The surface this binder covers, on a bacterial transcriptional repressor, has two parts. One is a helical face where leucine, tyrosine and valine lie among charged side chains. The other is a stretch of strand and loop that turns through a glycine.

The target sequence is: MERAIRYSKKREAILAAIRGTKCHPSAEWVYQTLKPEHPDLSLGTVYRNLVFFQETGAIQSIGVVKGQERFDGDTTPHSHFICSGCGAVLDLDQLTLNKQLDERISDQYGIAVQRHELIFHGLCQTCMHHNEEEIKS

The starting design, a 76-residue helical minibinder, is: MSAYDRRLRRQMRPLVRLIKSLIRRAMRGEDVAKEAEKAEELVKYYVSVAGPAQADLKFKIKHYWHFLKVIIADNQ

In silico complex, binder last:
């Protein structure tokens, strides 16, 4: 009874933390962010809830970036940029996904493409400035 | 990419799948500790020998291995 109430609060807090940020957080980020208000939160509880939210479609995985899986609370179709320097994950909100590409690939290869993702890799603005400073030195 | 790098990648992919399988079983409440102990030597080896051509797989192994250990400990 009391344990079930605390699990519901932790589950709600985990989801709210993911949806309340654009940083595309990792499990560790969620854990550290919530730990002050939930001192009995375990990293295992965070992982279990992240699996649950993925299975129910409440969040999505962007993949493993620099050793940590990153998550997005916005499950609508959109694309991402990943910085190879610092691991920042950015939404590319002005780029729309082309569904006609799915149809063309389906026809060309005799398969049923249901969706695609676009992920861009490079250097973010901060890492570009840092890289420029290293070249000048 | 060298033949060595291609062979190493082919060996590392099944390890990623094994670790993810152990995670799923541990999430269901199965005791996978002995199987994780057997896998640990492979994890140590491949993390130690992975170079730039295996960086993506090295990162996946490290992430899912950590995930597995956290869940095993949480089950206890």
């Amino acid at each position: 009874m009391e344990r079930a109430i605390r699990y519901s609060k932790k589950r709600e807090a985990i989801l709210a933390a993911i949806r309340g940020t654009k940083c595309h957080p990792s499990a560790e980020w969620v854990y550290q962010t919530l730990k002050p208000e939930h001192p009995d939160l375990s990293l295992g509880t965070v992982y279990r809830n992240l699996v649950f939210f993925q299975e129910t479609g409440a969040i999505q995985s962007i993949g493993v970036v620099k050793g940590q899986e990153r998550f997005d609370g916005d499950t609508t179709p959109h694309s991402h940029f990943i910085c190879s320097g610092c691991g920042a994950v950015l939404d590319l909100d002005q780029l729309t996904l082309n569904k006609q590409l799915d149809e063309r690939i389906s026809d060309q290869y005799g398969i049923a493409v249901q969706r695609h993702e676009l992920i861009f890799h490079g250097l973010c603005q901060t890492c570009m400035h840092h890289n420029e400073e290293e070249i000048k030195s | 990419m060298s033949a060595y790098d291609r062979r190493l990648r082919r060996q590392m992919r099944p390890l990623v799948r094994l670790i993810k399988s152990l995670i799923r079983r541990a999430m269901r409440g199965e005791d996978v500790a002995k199987e994780a102990e057997k896998a640990e030597e492979l994890v140590k080896y491949y993390v130690s020998v992975a170079g730039p051509a295996q960086a993506d797989l090295k990162f996946k192994i490290k992430h899912y291995w950590h995930f597995l250990k956290v869940i095993i400990a949480d089950n206890q």

The binder's third helix reaches both parts of the site, from target Leu43, Tyr47 and Arg48 across to Val64, Gly67 and Glu69, while its first helix meets Arg48 and Val51. However plausible they look, all structures and binding effects here are computed, not measured. Each step mutates the running best and is compared with it.

Step 1 is p.Ile71Gln, and computed binding goes down sharply. Binder Ile71, on the third helix, rests against target Arg48; with glutamine there, no reliable bound arrangement emerges. A polar amide is probably a poor substitute for a compact, branched hydrocarbon. The starting design remains the running best.

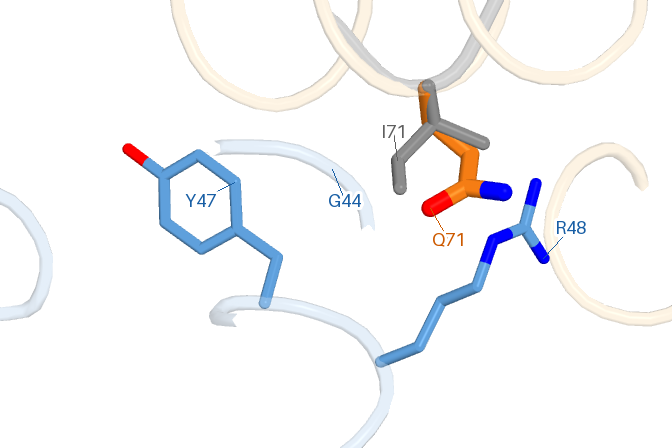
The p.Ile71Gln variant is laid onto the earlier design's pose, with the old side chain gray, the new one orange, and target Gly44, Tyr47 and Arg48 blue. These views use one predicted model apiece and draw its polar contacts as dashes; the text follows the consensus of the predictions, so the two can differ.

Step 2, p.Met27Ala, is predicted to strengthen binding. On the binder's first helix, methionine lies against target Arg48 and Val51, whereas alanine reaches only Val51. Elsewhere, binder Arg28 gains a salt bridge to target Glu55, and binder Tyr64 now touches and hydrogen-bonds to target Glu69, while binder Phe59 and Ile71 lose contact with target Lys66 and Arg48, respectively. The smaller side chain may let the whole binder settle differently. Ala27 is carried forward.

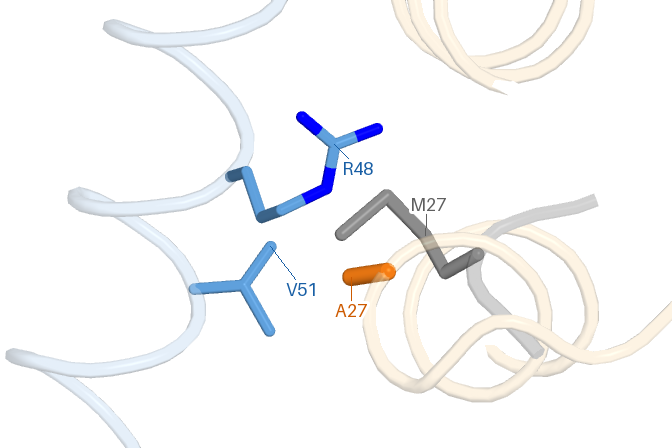
The p.Met27Ala site is shown with target Arg48 and Val51.

In step 3, p.Asp74His sends computed binding steeply down. Near the end of the binder's third helix, Asp74 hydrogen-bonds to target Ser42, sits against Gly44 and forms a salt bridge with Arg48. The histidine variant cannot be placed with confidence, perhaps because its ring is too bulky for this corner.

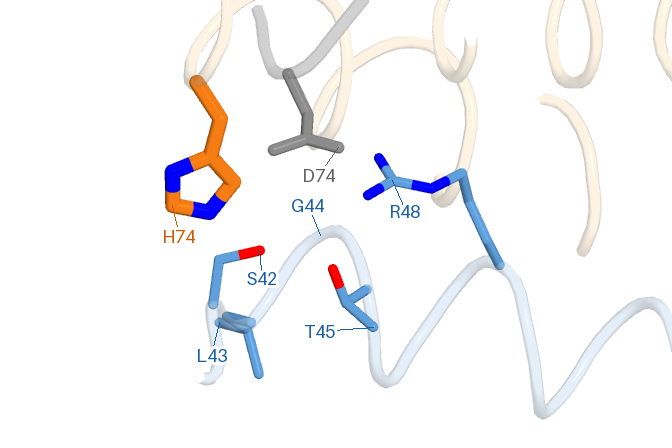
Target Ser42, Leu43, Gly44, Thr45 and Arg48 appear around p.Asp74His.

Step 4 introduces p.Val70Phe, which is predicted to weaken binding greatly. The binder's third-helix valine nestles against target Leu43 and Tyr47, and phenylalanine yields no convincing complex. Both side chains are hydrophobic, so size or shape is the likely problem.

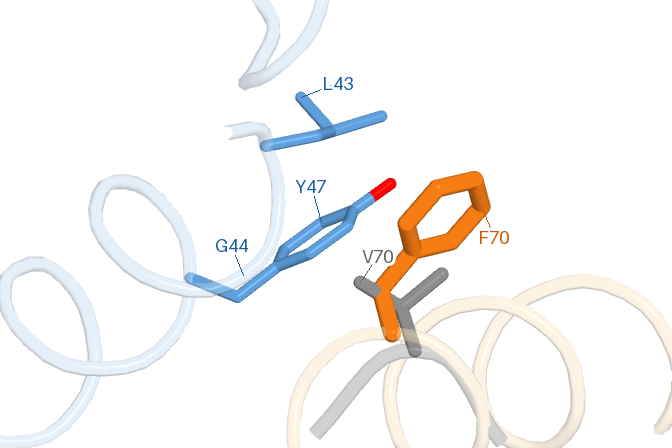
This view shows p.Val70Phe beside target Leu43, Gly44 and Tyr47.

With p.Asp74Glu in step 5, computed binding goes down. Glutamate keeps the contacts with target Ser42, Gly44 and Arg48 and adds a hydrogen bond to the Gly44 backbone, but neighboring binder Asn75 loses its hydrogen bond to target Arg48. The charge is unchanged, which suggests that the extra length disturbs the local fit.

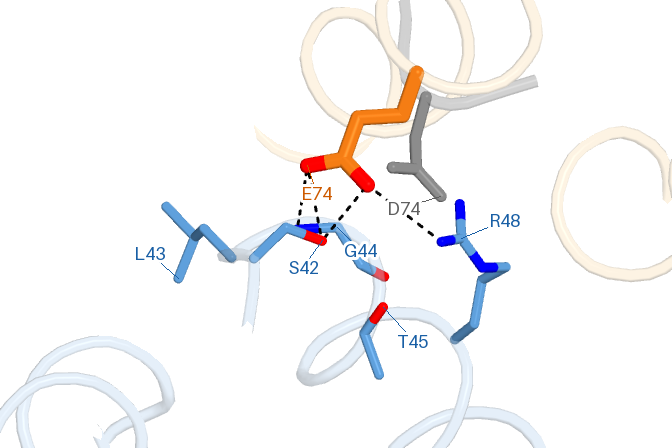
The p.Asp74Glu site is drawn with target Ser42, Leu43, Gly44, Thr45 and Arg48.

Step 6 is p.Phe59Glu, and computed binding goes up sharply. Early in the binder's third helix, phenylalanine leans on Gly67 in the target loop; glutamate instead hydrogen-bonds to that residue's backbone. Glycine leaves its polar backbone accessible, so a hydrogen-bonding partner plausibly suits it better than an aromatic ring. Glu59 joins Ala27 in the running best.

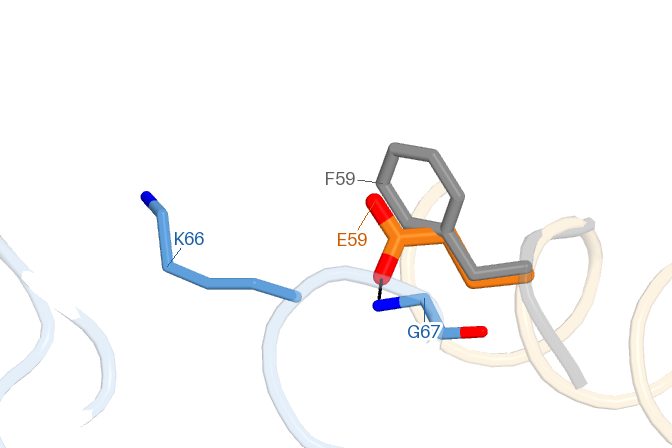
Target Lys66 and Gly67 are shown beside p.Phe59Glu.

Step 7, p.Leu42Lys, leaves computed binding about the same. This position is on the binder's second helix, where neither side chain makes lasting contact with the target. That probably explains why a new charge matters so little, and the leucine stays.

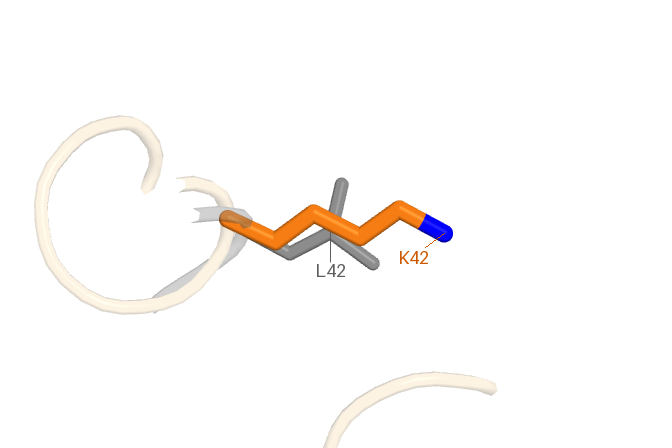
The p.Leu42Lys site has no target residue close enough to be drawn.

In step 8, p.Asp74Ser makes little difference to predicted binding. Serine replaces the aspartate's contact with target Gly44 and salt bridge to Arg48 with a hydrogen bond to Arg48. Set beside histidine and glutamate, this suggests that being short and polar matters more here than being charged. The binder keeps Asp74.

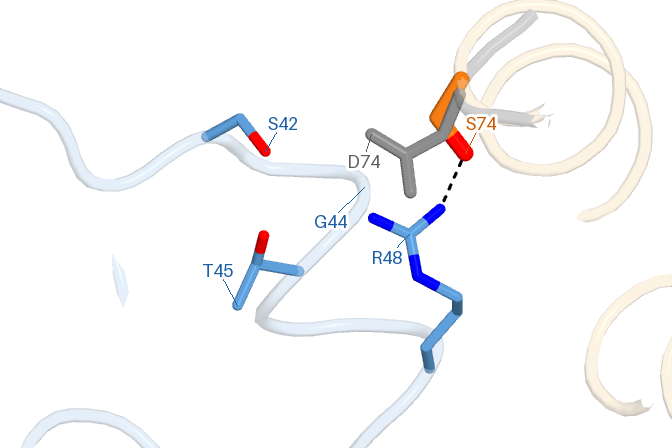
This close-up shows p.Asp74Ser with target Ser42, Gly44, Thr45 and Arg48.

Step 9 brings p.Asn75Asp, and computed binding holds roughly level. At the end of the binder's third helix, asparagine hydrogen-bonds to target Arg48, which aspartate only grazes. The arginine gains a hydrogen bond to the backbone of binder Ala26, possibly offsetting the loss. The mutation is not kept.

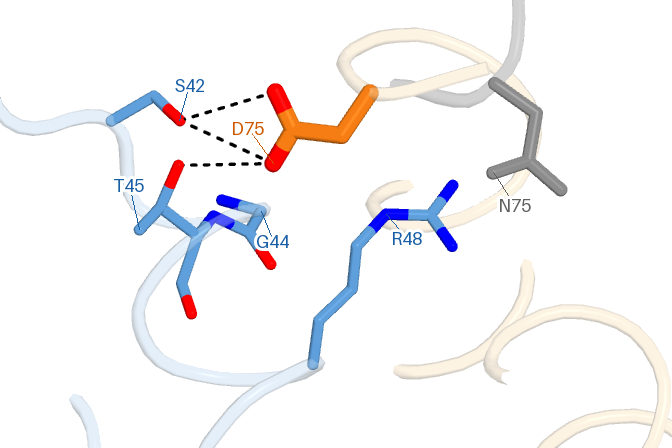
Target Ser42, Gly44, Thr45 and Arg48 frame p.Asn75Asp.

Step 10, p.Glu59Gln, has no appreciable effect on predicted binding. Glutamine preserves the hydrogen bond to the backbone of target Gly67 and also lies against Lys66 and Gly67. Since a neutral amide serves as well, the gain in step 6 seems not to depend on charge. Glu59 stays in the binder.

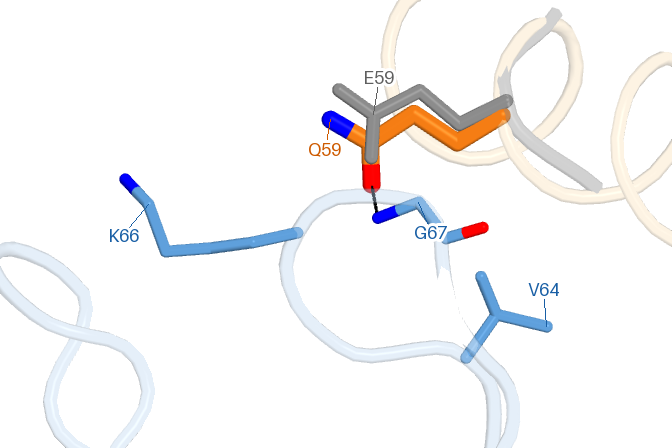
The p.Glu59Gln site appears with target Val64, Lys66 and Gly67.

In step 11, p.Arg28Asp is predicted to weaken binding. Arg28, on the binder's first helix, forms a salt bridge with target Glu55, while aspartate puts a negative charge near that same carboxylate. Trading attraction for repulsion is the likely cost.

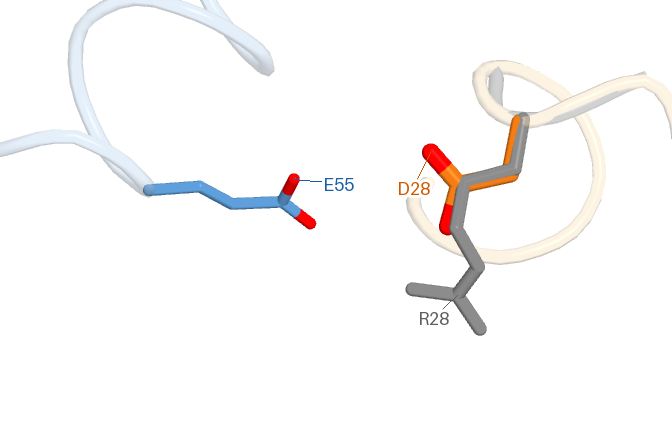
Target Glu55 is drawn next to p.Arg28Asp.

Step 12 is p.Ile71Phe, and computed binding goes down a long way. In the running best, the isoleucine rests on target Tyr47; phenylalanine touches both Tyr47 and Arg48. The contacts alone do not explain the drop, although a large, rigid ring may fit poorly between the helices.

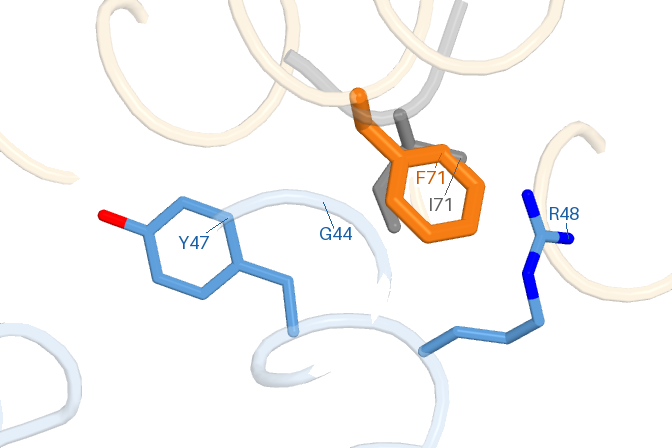
This view shows p.Ile71Phe with target Gly44, Tyr47 and Arg48.

With p.Val70Ile in step 13, computed binding is essentially unchanged. Isoleucine meets target Leu43 and Tyr47 just as valine does. The position appears to have room for a slightly larger branched side chain, though not for the ring of step 4. The binder retains Val70.

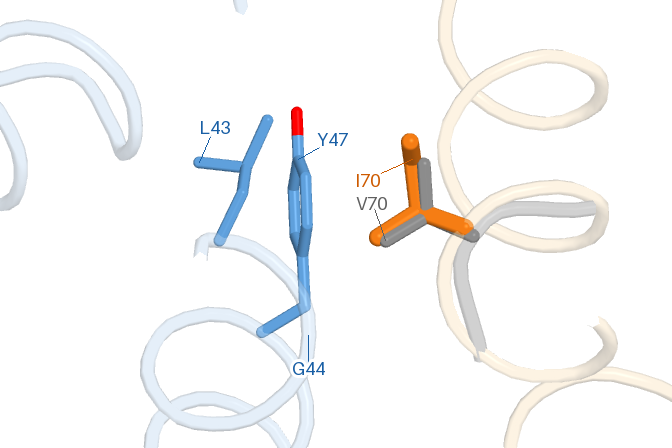
Target Leu43, Gly44 and Tyr47 are shown around p.Val70Ile.

Step 14 applies p.Ile71Gln to the binder now carrying Ala27 and Glu59, and is predicted to weaken binding severely. Isoleucine lies against target Tyr47, but the glutamine variant again has no trustworthy placement. Together with step 12, this suggests that the position needs both nonpolar character and a compact shape.

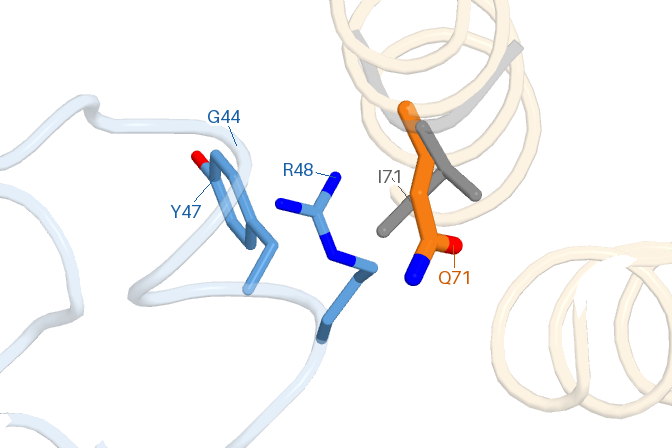
The p.Ile71Gln site is drawn with target Gly44, Tyr47 and Arg48.

Step 15, p.Arg24Lys, hardly moves computed binding. From the binder's first helix, either side chain only brushes target Val51 and Glu55. A swap that preserves charge at the rim of the interface would be expected to change little, and the arginine stays.

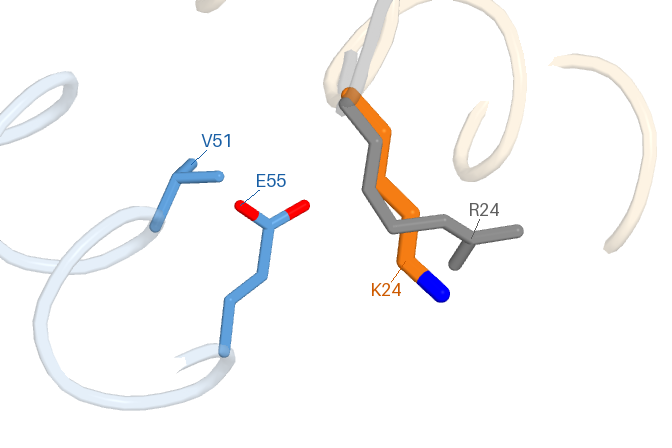
Target Val51 and Glu55 appear beside p.Arg24Lys.

In step 16, p.Phe67Met is predicted to strengthen binding. In the middle of the binder's third helix, phenylalanine contacts target Tyr47 and Val51, while methionine keeps only Tyr47. Binder Ala27 now reaches target Arg48, and binder His63 loses its hydrogen bond to target Glu69. These exchanges offer no clear explanation, though a flexible side chain may let the helices seat more comfortably. Met67 is carried forward with Ala27 and Glu59.

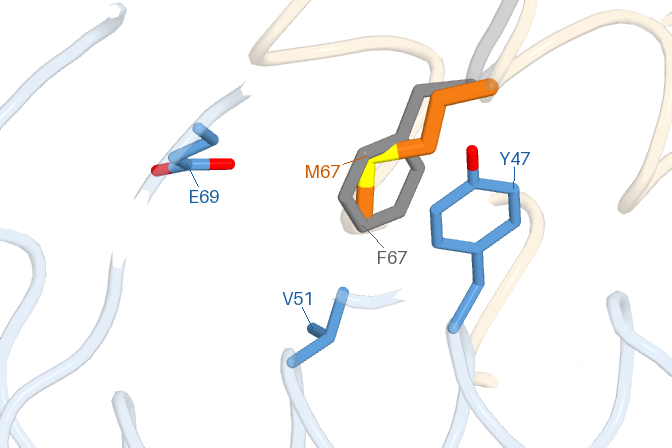
This close-up shows p.Phe67Met with target Tyr47, Val51 and Glu69.

Step 17 makes p.Glu59Gln in this new running best, and computed binding stays about level. Glutamine gives up the glutamate's contact with target Lys66 but still touches Gly67 and hydrogen-bonds to its backbone. That shared bond again looks like the important feature. The binder keeps Glu59.

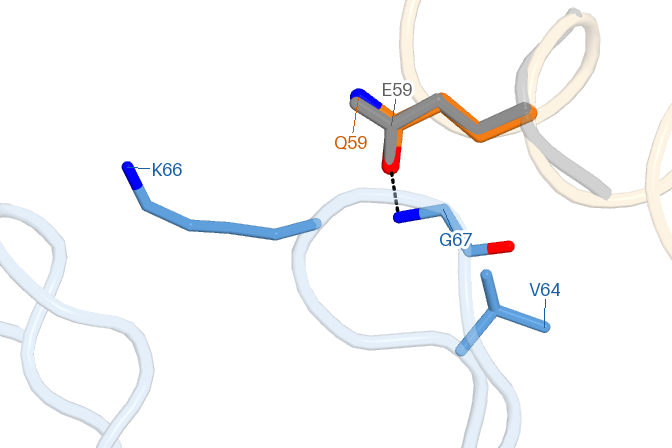
Target Val64, Lys66 and Gly67 are drawn around p.Glu59Gln.

With p.Tyr64Gly in step 18, computed binding goes down. The binder's third-helix tyrosine lies against target Val64 and Glu69 and hydrogen-bonds to the latter; glycine maintains no contact. Binder Lys60 and His63 also lose touch with target Val64 and Gln68, respectively, although His63 regains its hydrogen bond to target Glu69. Lost packing and glycine's tendency to loosen helices may both contribute.

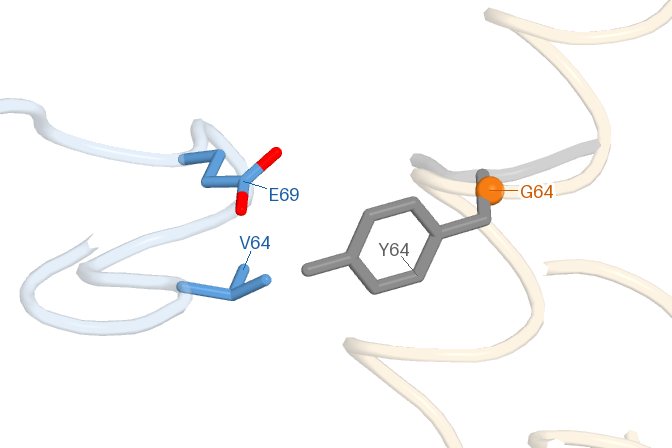
The p.Tyr64Gly site is shown with target Val64 and Glu69.

Step 19 is p.Arg24Lys, now alongside binder Met67, and predicted binding is much the same. As before, both arginine and lysine merely skim target Val51 and Glu55, consistent with a peripheral role. The mutation is not kept.

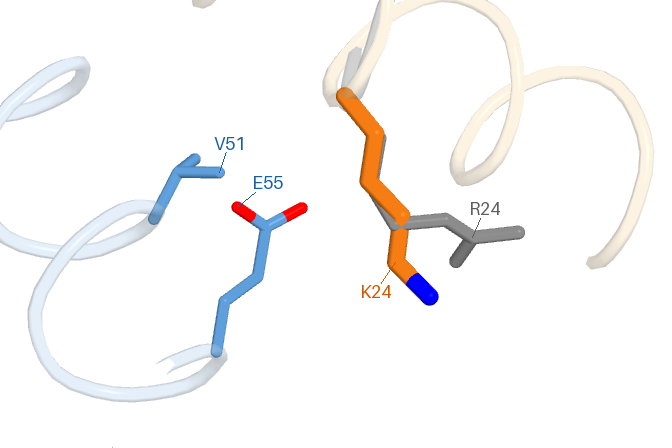
This view shows p.Arg24Lys near target Val51 and Glu55.

The best design overall carries p.Met27Ala + p.Phe59Glu + p.Phe67Met and is predicted to bind far more strongly than the start, with a confidently modelled interface.

Its sequence is: MSAYDRRLRRQMRPLVRLIKSLIRRAARGEDVAKEAEKAEELVKYYVSVAGPAQADLKEKIKHYWHMLKVIIADNQ

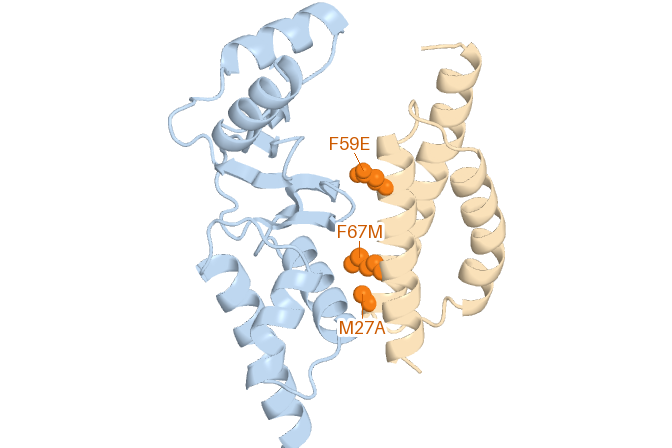
The whole final complex is shown with the target pale blue, the binder pale orange and the side chains that differ from the start as orange spheres.

Against the target's helical face, the predictions favor nonpolar side chains of modest size: valine or isoleucine at binder position 70 for target Leu43 and Tyr47, isoleucine at 71 and methionine at 67 for Tyr47, and alanine at 27 beside Arg48 and Val51. Around this core they favor well-placed polar partners. Binder position 59 suits glutamate or glutamine bonded to the backbone of target Gly67, position 28 suits arginine opposite target Glu55, and position 74 suits a short aspartate or serine that reaches target Arg48. Over the strands, binder Tyr64 covers target Val64 and Glu69, alongside binder Lys60 and His63, which are not varied here.

The predictions disfavor phenylalanine at binder positions 59, 70 and 71, glutamine at 71, histidine or glutamate at 74, aspartate at 28 and glycine at 64. On this surface, side chains that match the local space and polarity appear to count for more than side chains that simply touch more of the target.